# Mutating a minibinder against a MarR family regulator

The target is a DNA-binding MarR family transcriptional regulator from Actinomycetes.

Target sequence: MPGGDPDARAPHPALGLNEAVHQKTRLALLTLLDEAGRADFAYLKRTLDLTDGNLGRHIDVLTTQGLVETAKEFIGRRPRTWVTITRLGEQALAAEMDVLAALVNRFRTNGTTTRDGS

Starting binder sequence: SKVEKAVEKFSKKAKEATKGKNAEEALAALNKVWIKIFSFANKNGMTDEEFSEFRKALEEVFVDIFEEVKERQ

Predicted starting complex, target first:
């Protein structure tokens, strides 16, 4: 039998999506940071084609949820702002990817059963 | 302006937080002030242009403060 008990009332997989993570820009930010561990503010802006304000608003959401943190450094007279993914951020991203995988699987499984007709 | 008031507010906080501190302590103090700018800008409804102006002006202030701290060592 594919999957589990069809009579169980499991919630729709989309209900497991995390609103702090499930947003185009924040998914991009978290995946970049997961790959690098940290990145500076300027790099994130350039790579994702964001304004200061747009990036700042997404950073606020992510820091408020504990998913990233920031640190200011000075190299000579050049300020730099680092953004670092936290362990909680890594876990939240991984959990989100599990939910997305379930959605993709549901779509593919439903597609293979549509030929039964009704 | 909203930006000028914000820069003044955070400049004052940064100057107070770094008074009498060595470079290592001052950097930590500056970071505690800095991390609040994102929430502040969002709560105060800053536009993209206003936040950009705020961030850049405050960075100049922070650089000057940190340079003064290093010079008194």
């Amino acid at each position: 039998m594919p999957g589990g008990d069809p009579d169980a009332r499991a919630p729709h997989p989309a209900l497991g999506l995390n609103e702090a993570v499930h947003q185009k820009t924040r998914l991009a930010l978290l995946t970049l940071l997961d790959e690098a561990g940290r990145a500076d503010f300027a790099y994130l802006k350039r790579t994702l084609d964001l304004t200061d304000g747009n990036l700042g608003r997404h950073i606020d959401v992510l820091t408020t949820q504990g998913l990233v943190e920031t640190a200011k450094e000075f190299i000579g007279r050049r300020p730099r702002t680092w953004v670092t993914i936290t362990r909680l951020g890594e876990q939240a991203l991984a959990a989100e990817m599990d939910v997305l995988a379930a959605l993709v699987n549901r779509f593919r499984t439903n597609g293979t059963t549509t030929r039964d007709g009704s | 302006s909203k930006v000028e008031k914000a820069v003044e507010k955070f400049s004052k906080k940064a100057k107070e937080a770094t008074k009498g501190k060595n470079a290592e302590e001052a950097l930590a103090a500056l970071n505690k002030v800095w991390i609040k700018i994102f929430s502040f800008a969002n709560k105060n409804g800053m536009t993209d242009e206003e936040f950009s102006e705020f961030r850049k002006a405050l960075e100049e202030v922070f650089v000057d403060i940190f340079e003064e701290v290093k010079e008194r060592q």

All structures and outcomes here are computed predictions, not measurements, and real binding may differ.

## D64K

Introducing D64K into the starting design is predicted to loosen its grip on the target. D64, on the binder's third helix, forms a salt bridge with the target's R77. With lysine there, the binder can no longer be placed reliably on the target. The mutation puts a positive charge where it would face another, so repulsion is a plausible cause.

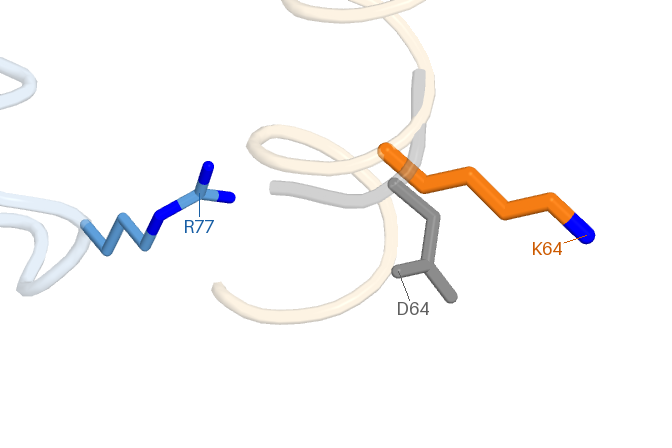
D64K near the target's R77, with the old side chain in gray, the new one in orange and the target in blue. In every panel, a dashed line is a polar contact in that particular model; the discussion ignores those that don't recur across predictions.

## W34F

The W34F variant is expected to bind far worse than the starting design. W34, on the binder's second helix, lies against the target's K72, and with phenylalanine the prediction settles on no dependable binding arrangement. A lysine has a long hydrocarbon stem that can rest on an aromatic face, and the smaller ring may offer it too little surface.

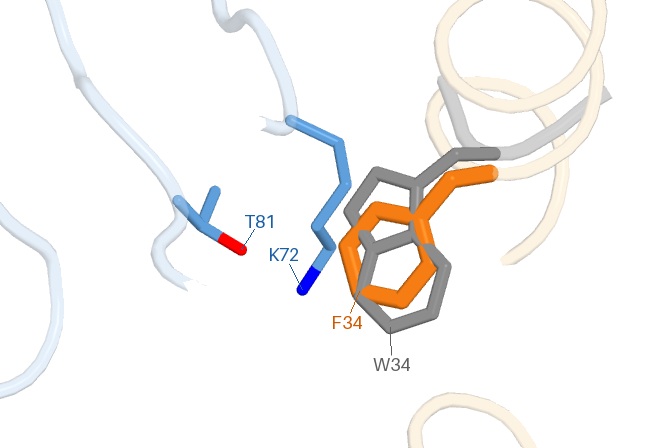
W34F superimposed on the earlier design's pose, with the target's K72 and T81.

## F38Y

F38Y is predicted to be favorable for binding, and this variant becomes the best design so far. From helix 2, the binder's F38 nestles among the target's F41, G56, I59 and D60. Tyrosine stays against G56, I59 and D60 but loses touch with F41. Its added hydroxyl shows no new hydrogen bond to the target, so the contacts do not explain the gain.

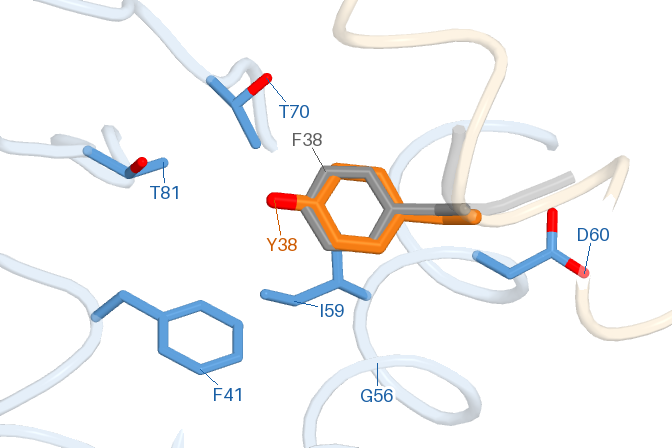
F38Y among the target's F41, G56, I59, D60, T70 and T81.

## N31Y/Y38F

Grafting N31Y/Y38F onto the best design so far greatly weakens its modelled grip. Before the change, N31 on the binder's helix 2 touches the target's A71 and K72 and hydrogen bonds to the K72 backbone. Afterward, the binder's position is uncertain.

Y38F only restores the starting residue, so suspicion falls on N31Y. A bulky tyrosine probably cannot reproduce the close backbone contact that asparagine's small amide makes.

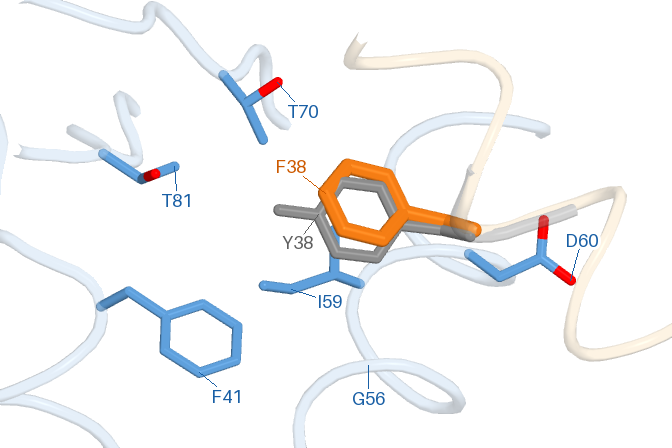
Y38F from the N31Y/Y38F variant, overlaid on the earlier pose beside target residues including F41, G56, I59 and D60.

## Y38F/E59D

For the Y38F/E59D variant, the computed interface binds better, making it the best design so far. The binder's restored F38 regains the target's F41, keeps G56, I59 and D60, and also reaches T70. On helix 3, the binder's D59 does what E59 did, forming a salt bridge with the target's K72 and resting against P79.

This variant differs from the starting design only by E59D, yet it outranks F38Y, which already beat the start. That points to the aspartate, whose shorter side chain may hold the same charge pair with less flexibility.

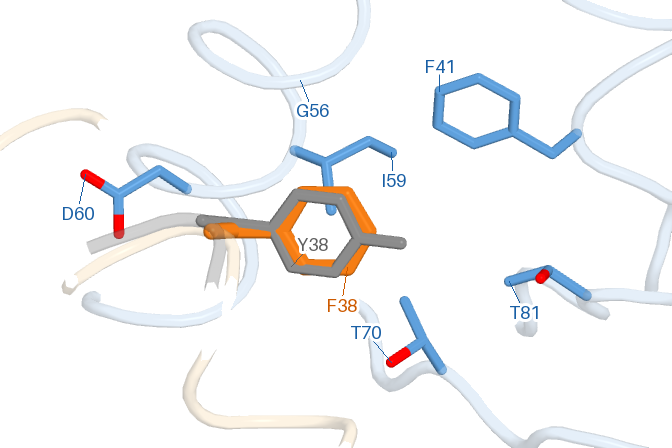
Y38F from the Y38F/E59D variant, with the target's F41, G56, I59, D60, T70 and T81.

## R55F

R55F is favorable for predicted binding and joins E59D in the best design so far. R55, on the binder's helix 3, has mixed surroundings: it leans on the target's F41 and forms a salt bridge with D52, but also sits near the target's positively charged K45.

Phenylalanine keeps only the F41 contact. Removing the repulsion and offering F41 an aromatic partner apparently outweighs the lost salt bridge.

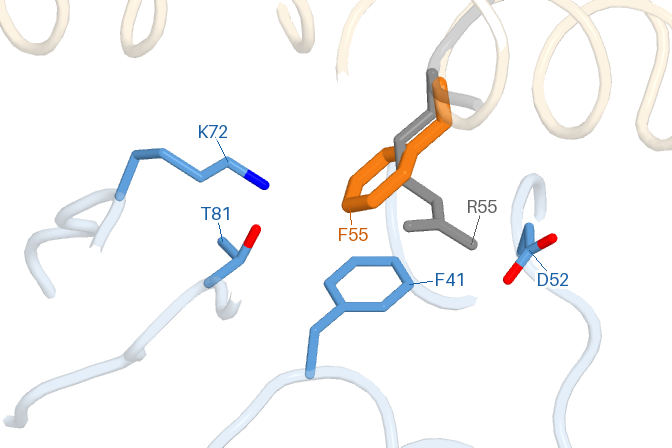
R55F with the target's F41, D52, K72 and T81.

## F51W/F62D

Adding F51W/F62D to the best design so far is predicted to weaken its hold. Both positions lie on helix 3. The binder's F51 covers the target's D52, G53 and G56, and tryptophan extends this to R57. The binder's F62 touches the target's F74, while aspartate also meets K72 and P79 and forms a salt bridge with K72.

Other contacts shift too. The backbone of the binder's M46 gains a hydrogen bond to the target's R57, for example, while the binder's D48 lets go of the target's T51 and G53. That loss, or the cost of putting a charge against F74, may outweigh the new contacts, but the two mutations' effects cannot be separated.

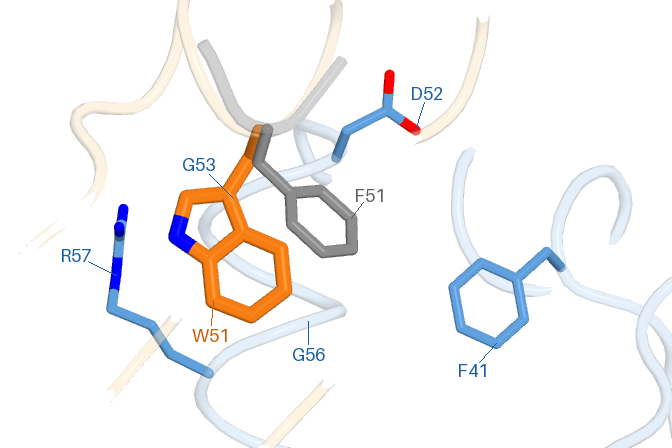
F51W with the target's F41, D52, G53, G56 and R57.

## F62L

The F62L variant is expected to bind worse than the best design so far. Leucine at binder position 62 still touches the target's F74, as phenylalanine does. Being hydrophobic therefore seems insufficient here, and a flat aromatic ring may fit against F74 better than a branched side chain.

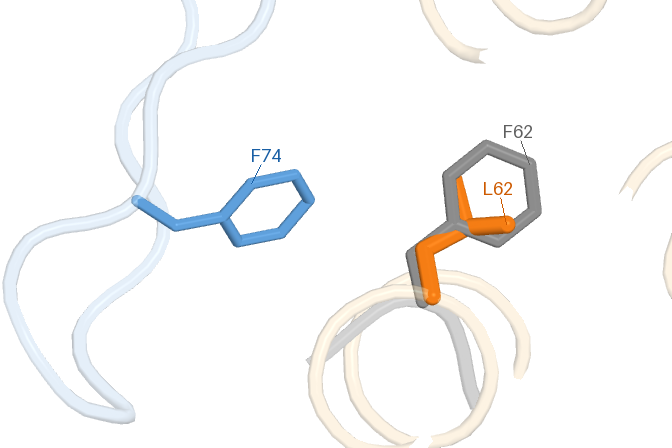
F62L beside the target's F74.

## L30R

L30R is strongly unfavorable for binding in the prediction. L30, on the binder's helix 2, is part of the hydrophobic group surrounding the target's F74. With arginine, no trustworthy complex emerges. A long, charged side chain is costly to bury and probably disrupts the pocket that receives the target's ring.

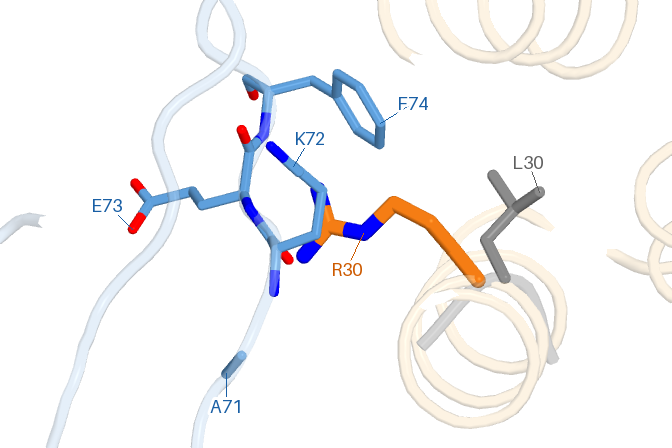
L30R laid over the earlier design's pose, with the target's A71, K72, E73 and F74.

## F38W/F62Y

Grafting F38W/F62Y onto the best design so far leaves its predicted grip about the same, and the pair is not kept. Tryptophan retains the contacts of the binder's F38, reaches the target's T81 and hydrogen bonds to T70. Tyrosine at binder position 62 stays against the target's F74. Both sites appear to accept another aromatic residue, although a gain at one could be masking a loss at the other.

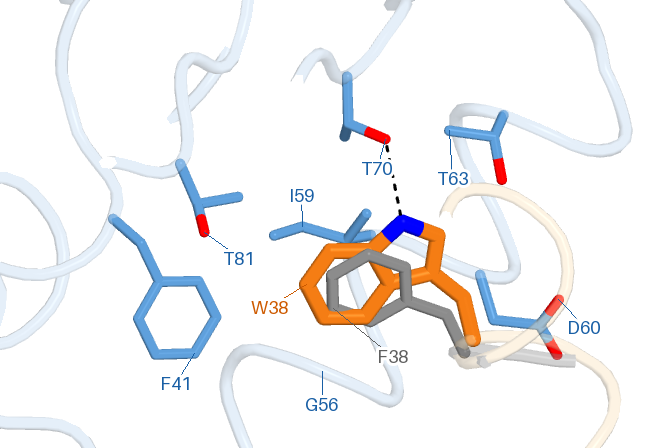
F38W with the target's F41, G56, I59, D60, T63, T70 and T81.

## V63Y

For the V63Y variant, the modelled interface binds worse. V63, on the binder's helix 3, fits among the target's F74, R77 and P79, whereas tyrosine touches only F74. The binder's D64 and E67 also lose their contacts with R77. The large ring seems to crowd a space suited to valine and push this part of the target away.

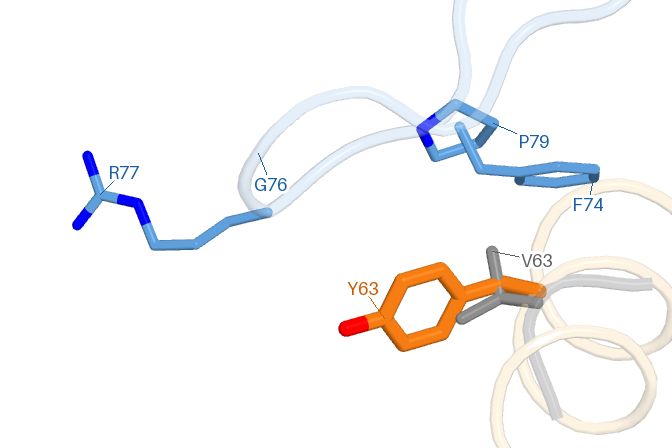
V63Y with the target's F74, G76, R77 and P79.

## D59E

D59E is predicted to be unfavorable for binding. Returning the binder to its original glutamate preserves the salt bridge with the target's K72 and the contact with P79, and even adds some packing against K72. The contacts alone do not account for the decline, but this single mutation supports the earlier inference that the shorter acid suits the site.

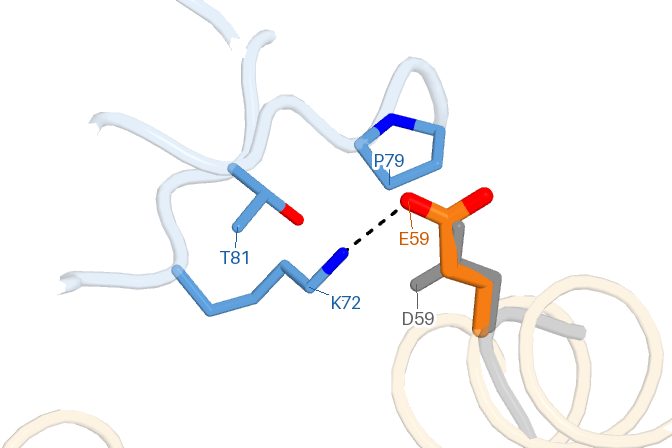
D59E with the target's K72, P79 and T81.

## L27V/F51T

Putting L27V/F51T into the best design so far loosens its computed grip. At binder position 27, on helix 2, valine keeps leucine's contact with the target's F74. At binder position 51, threonine still meets the target's D52 and G53 but falls short of G56.

The binder's N31 gains hydrogen bonds to the target's T70 and A71, while its F38, D48 and E67 lose touch with the target's D60, G53 and R77, respectively. The smaller side chains may fill the interface less well, though neither can be blamed alone.

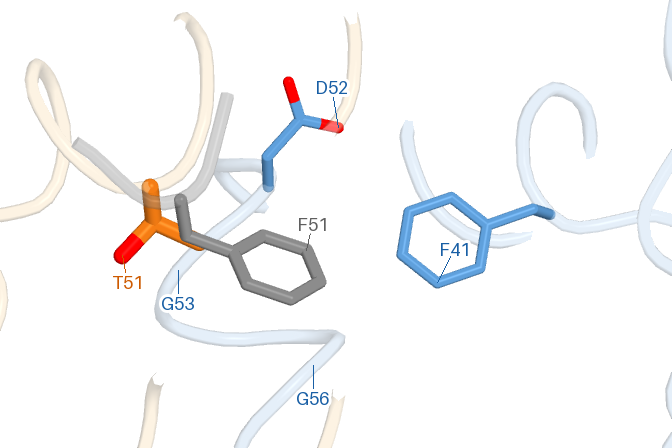
F51T with the target's F41, D52, G53 and G56.

## F66N

The F66N variant is expected to bind about as well as the best design so far, which stays in place. At position 66, late in the binder's helix 3, both phenylalanine and asparagine touch the target's F74. Since a small polar residue can stand in for the ring, this contact probably contributes less than the one from the binder's F62.

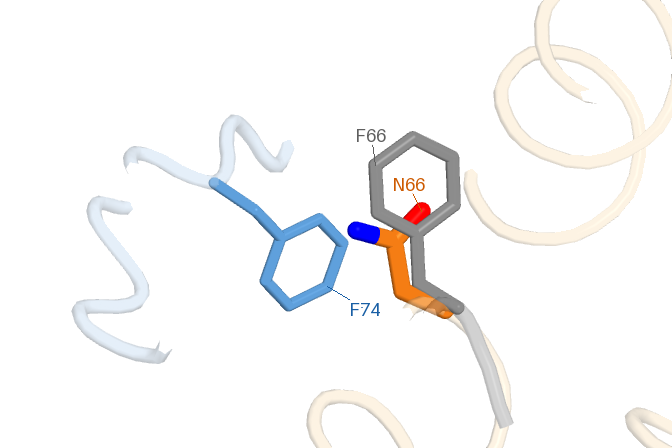
F66N beside the target's F74.

## D59L/D64S

D59L/D64S is highly unfavorable for predicted binding. The binder's D59 and D64 form salt bridges with the target's K72 and R77, respectively. Neither replacement carries a charge, and the variant finds no convincing position on the target. Given how sensitive position 59 is even to glutamate, losing that acid is a likely contributor, but this pair does not isolate it.

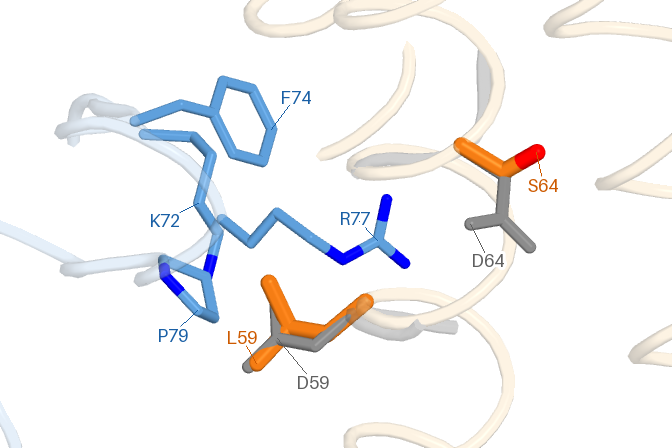
D59L/D64S superimposed on the earlier pose, with the target's K72, F74, R77 and P79.

## N42D

Adding N42D to the best design so far is predicted to weaken its grip. N42, on the binder's helix 2, hydrogen bonds to the target's D60. Aspartate has nearly the same shape, but it lacks the amide that donates the bond and brings a negative charge close to D60. The binder's D48 also loses its packing against the target's T51. Trading a hydrogen bond for repulsion is the simplest explanation.

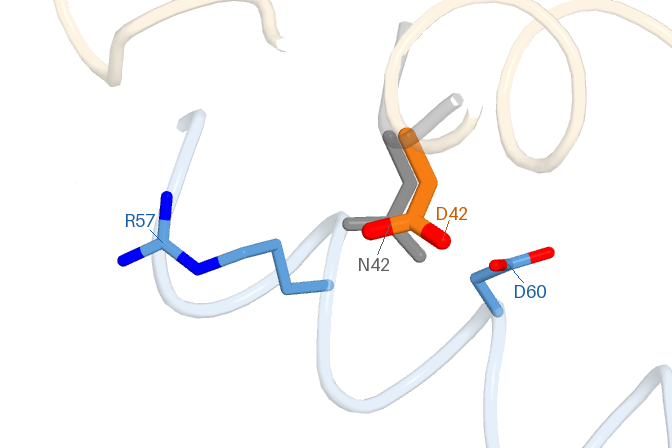
N42D with the target's R57 and D60.

## L27W

For the L27W variant, modelled binding is essentially unchanged, so leucine stays. The binder's L27 touches the target's F74, while tryptophan lies against neighboring E73. Meanwhile, the binder's E67 gains a salt bridge with the target's R77, and its V63 slips away from the target's P79. These changes may offset one another, or may simply matter little.

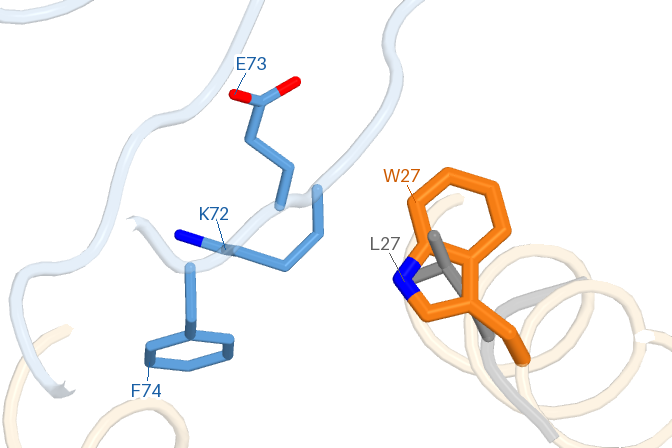
L27W with the target's K72, E73 and F74.

## D64A

D64A is roughly neutral for predicted binding and is not carried forward. Alanine gives up the binder's salt bridge to the target's R77 and makes no lasting target contact of its own, so the bridge appears dispensable. This suggests that D64K suffers from the added positive charge, and that D59L is the more damaging half of D59L/D64S.

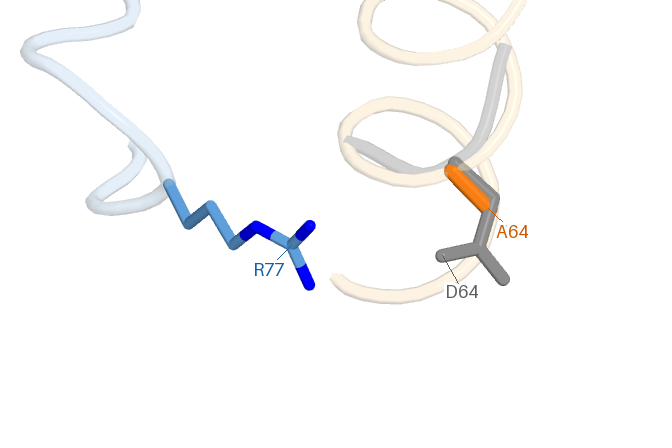
D64A beside the target's R77.

## V63E/F66Y

Grafting V63E/F66Y onto the best design so far sharply loosens its predicted grip. Glutamate at binder position 63 still touches the target's R77 and P79, but it loses valine's contact with F74 and forms no salt bridge with R77. Tyrosine at binder position 66 stays against F74 and adds a hydrogen bond to its backbone.

The single mutations show position 63 to be sensitive and position 66 more forgiving. A charge in valine's snug site is therefore the likelier problem, although F66Y is not tested alone.

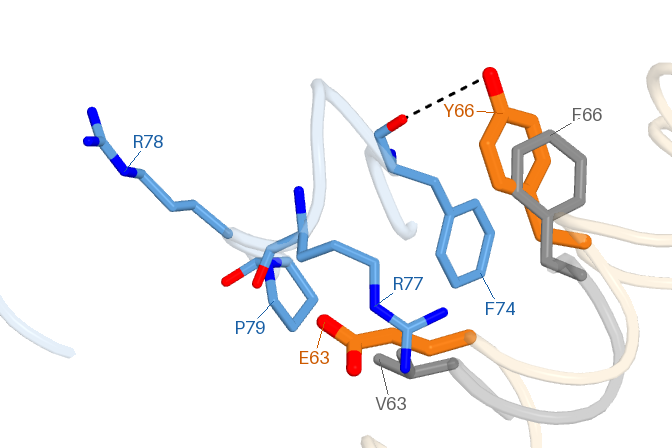
V63E/F66Y with the target's F74, R77, R78 and P79.

## The final design: R55F/E59D

The best design overall carries R55F/E59D. It is predicted to bind far better than the starting design, and its interface is modelled with confidence.

Final binder sequence: SKVEKAVEKFSKKAKEATKGKNAEEALAALNKVWIKIFSFANKNGMTDEEFSEFFKALDEVFVDIFEEVKERQ

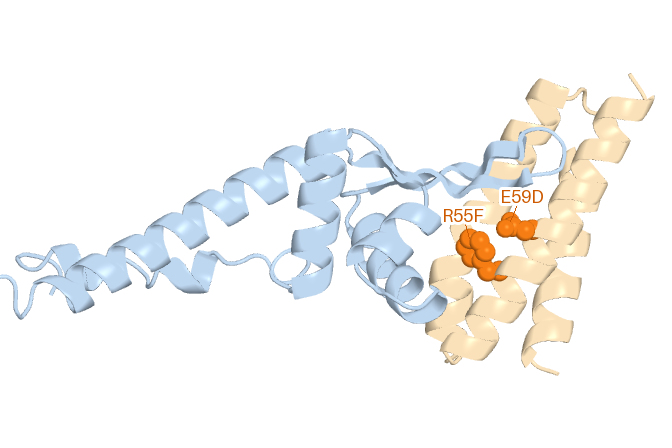
The whole final complex, with the target in pale blue, the binder in pale orange and the side chains of R55F/E59D as orange spheres.

## What this target wants from a binder

Around the target's F74, the predictions favor a well-fitted hydrophobic pocket, with leucine at binder position 30, an aromatic ring at 62 and a compact valine at 63. Binder positions 27 and 66 are more permissive, accepting tryptophan and asparagine, respectively. At the target's K72, the favored partners are the binder's W34 for its broad ring, N31 for its hydrogen bond to the backbone, and D59 for a salt bridge from a short acid.

Around the target's F41 and the nearby stretch from D52 to D60, the predictions favor aromatic residues at binder positions 38 and 55, and probably 51. A neutral hydrogen bond donor at binder position 42 suits the target's D60.

The predictions argue against placing like charges near the target's D60, R77 and probably K45. They also disfavor shrinking the binder's W34, adding bulk at 31 or 63, and bringing charge into the pocket around the target's F74. Extra contacts do not guarantee better predicted binding, and salt bridges differ in value: the binder can do without those from positions 55 and 64, while the one from D59 appears worth keeping.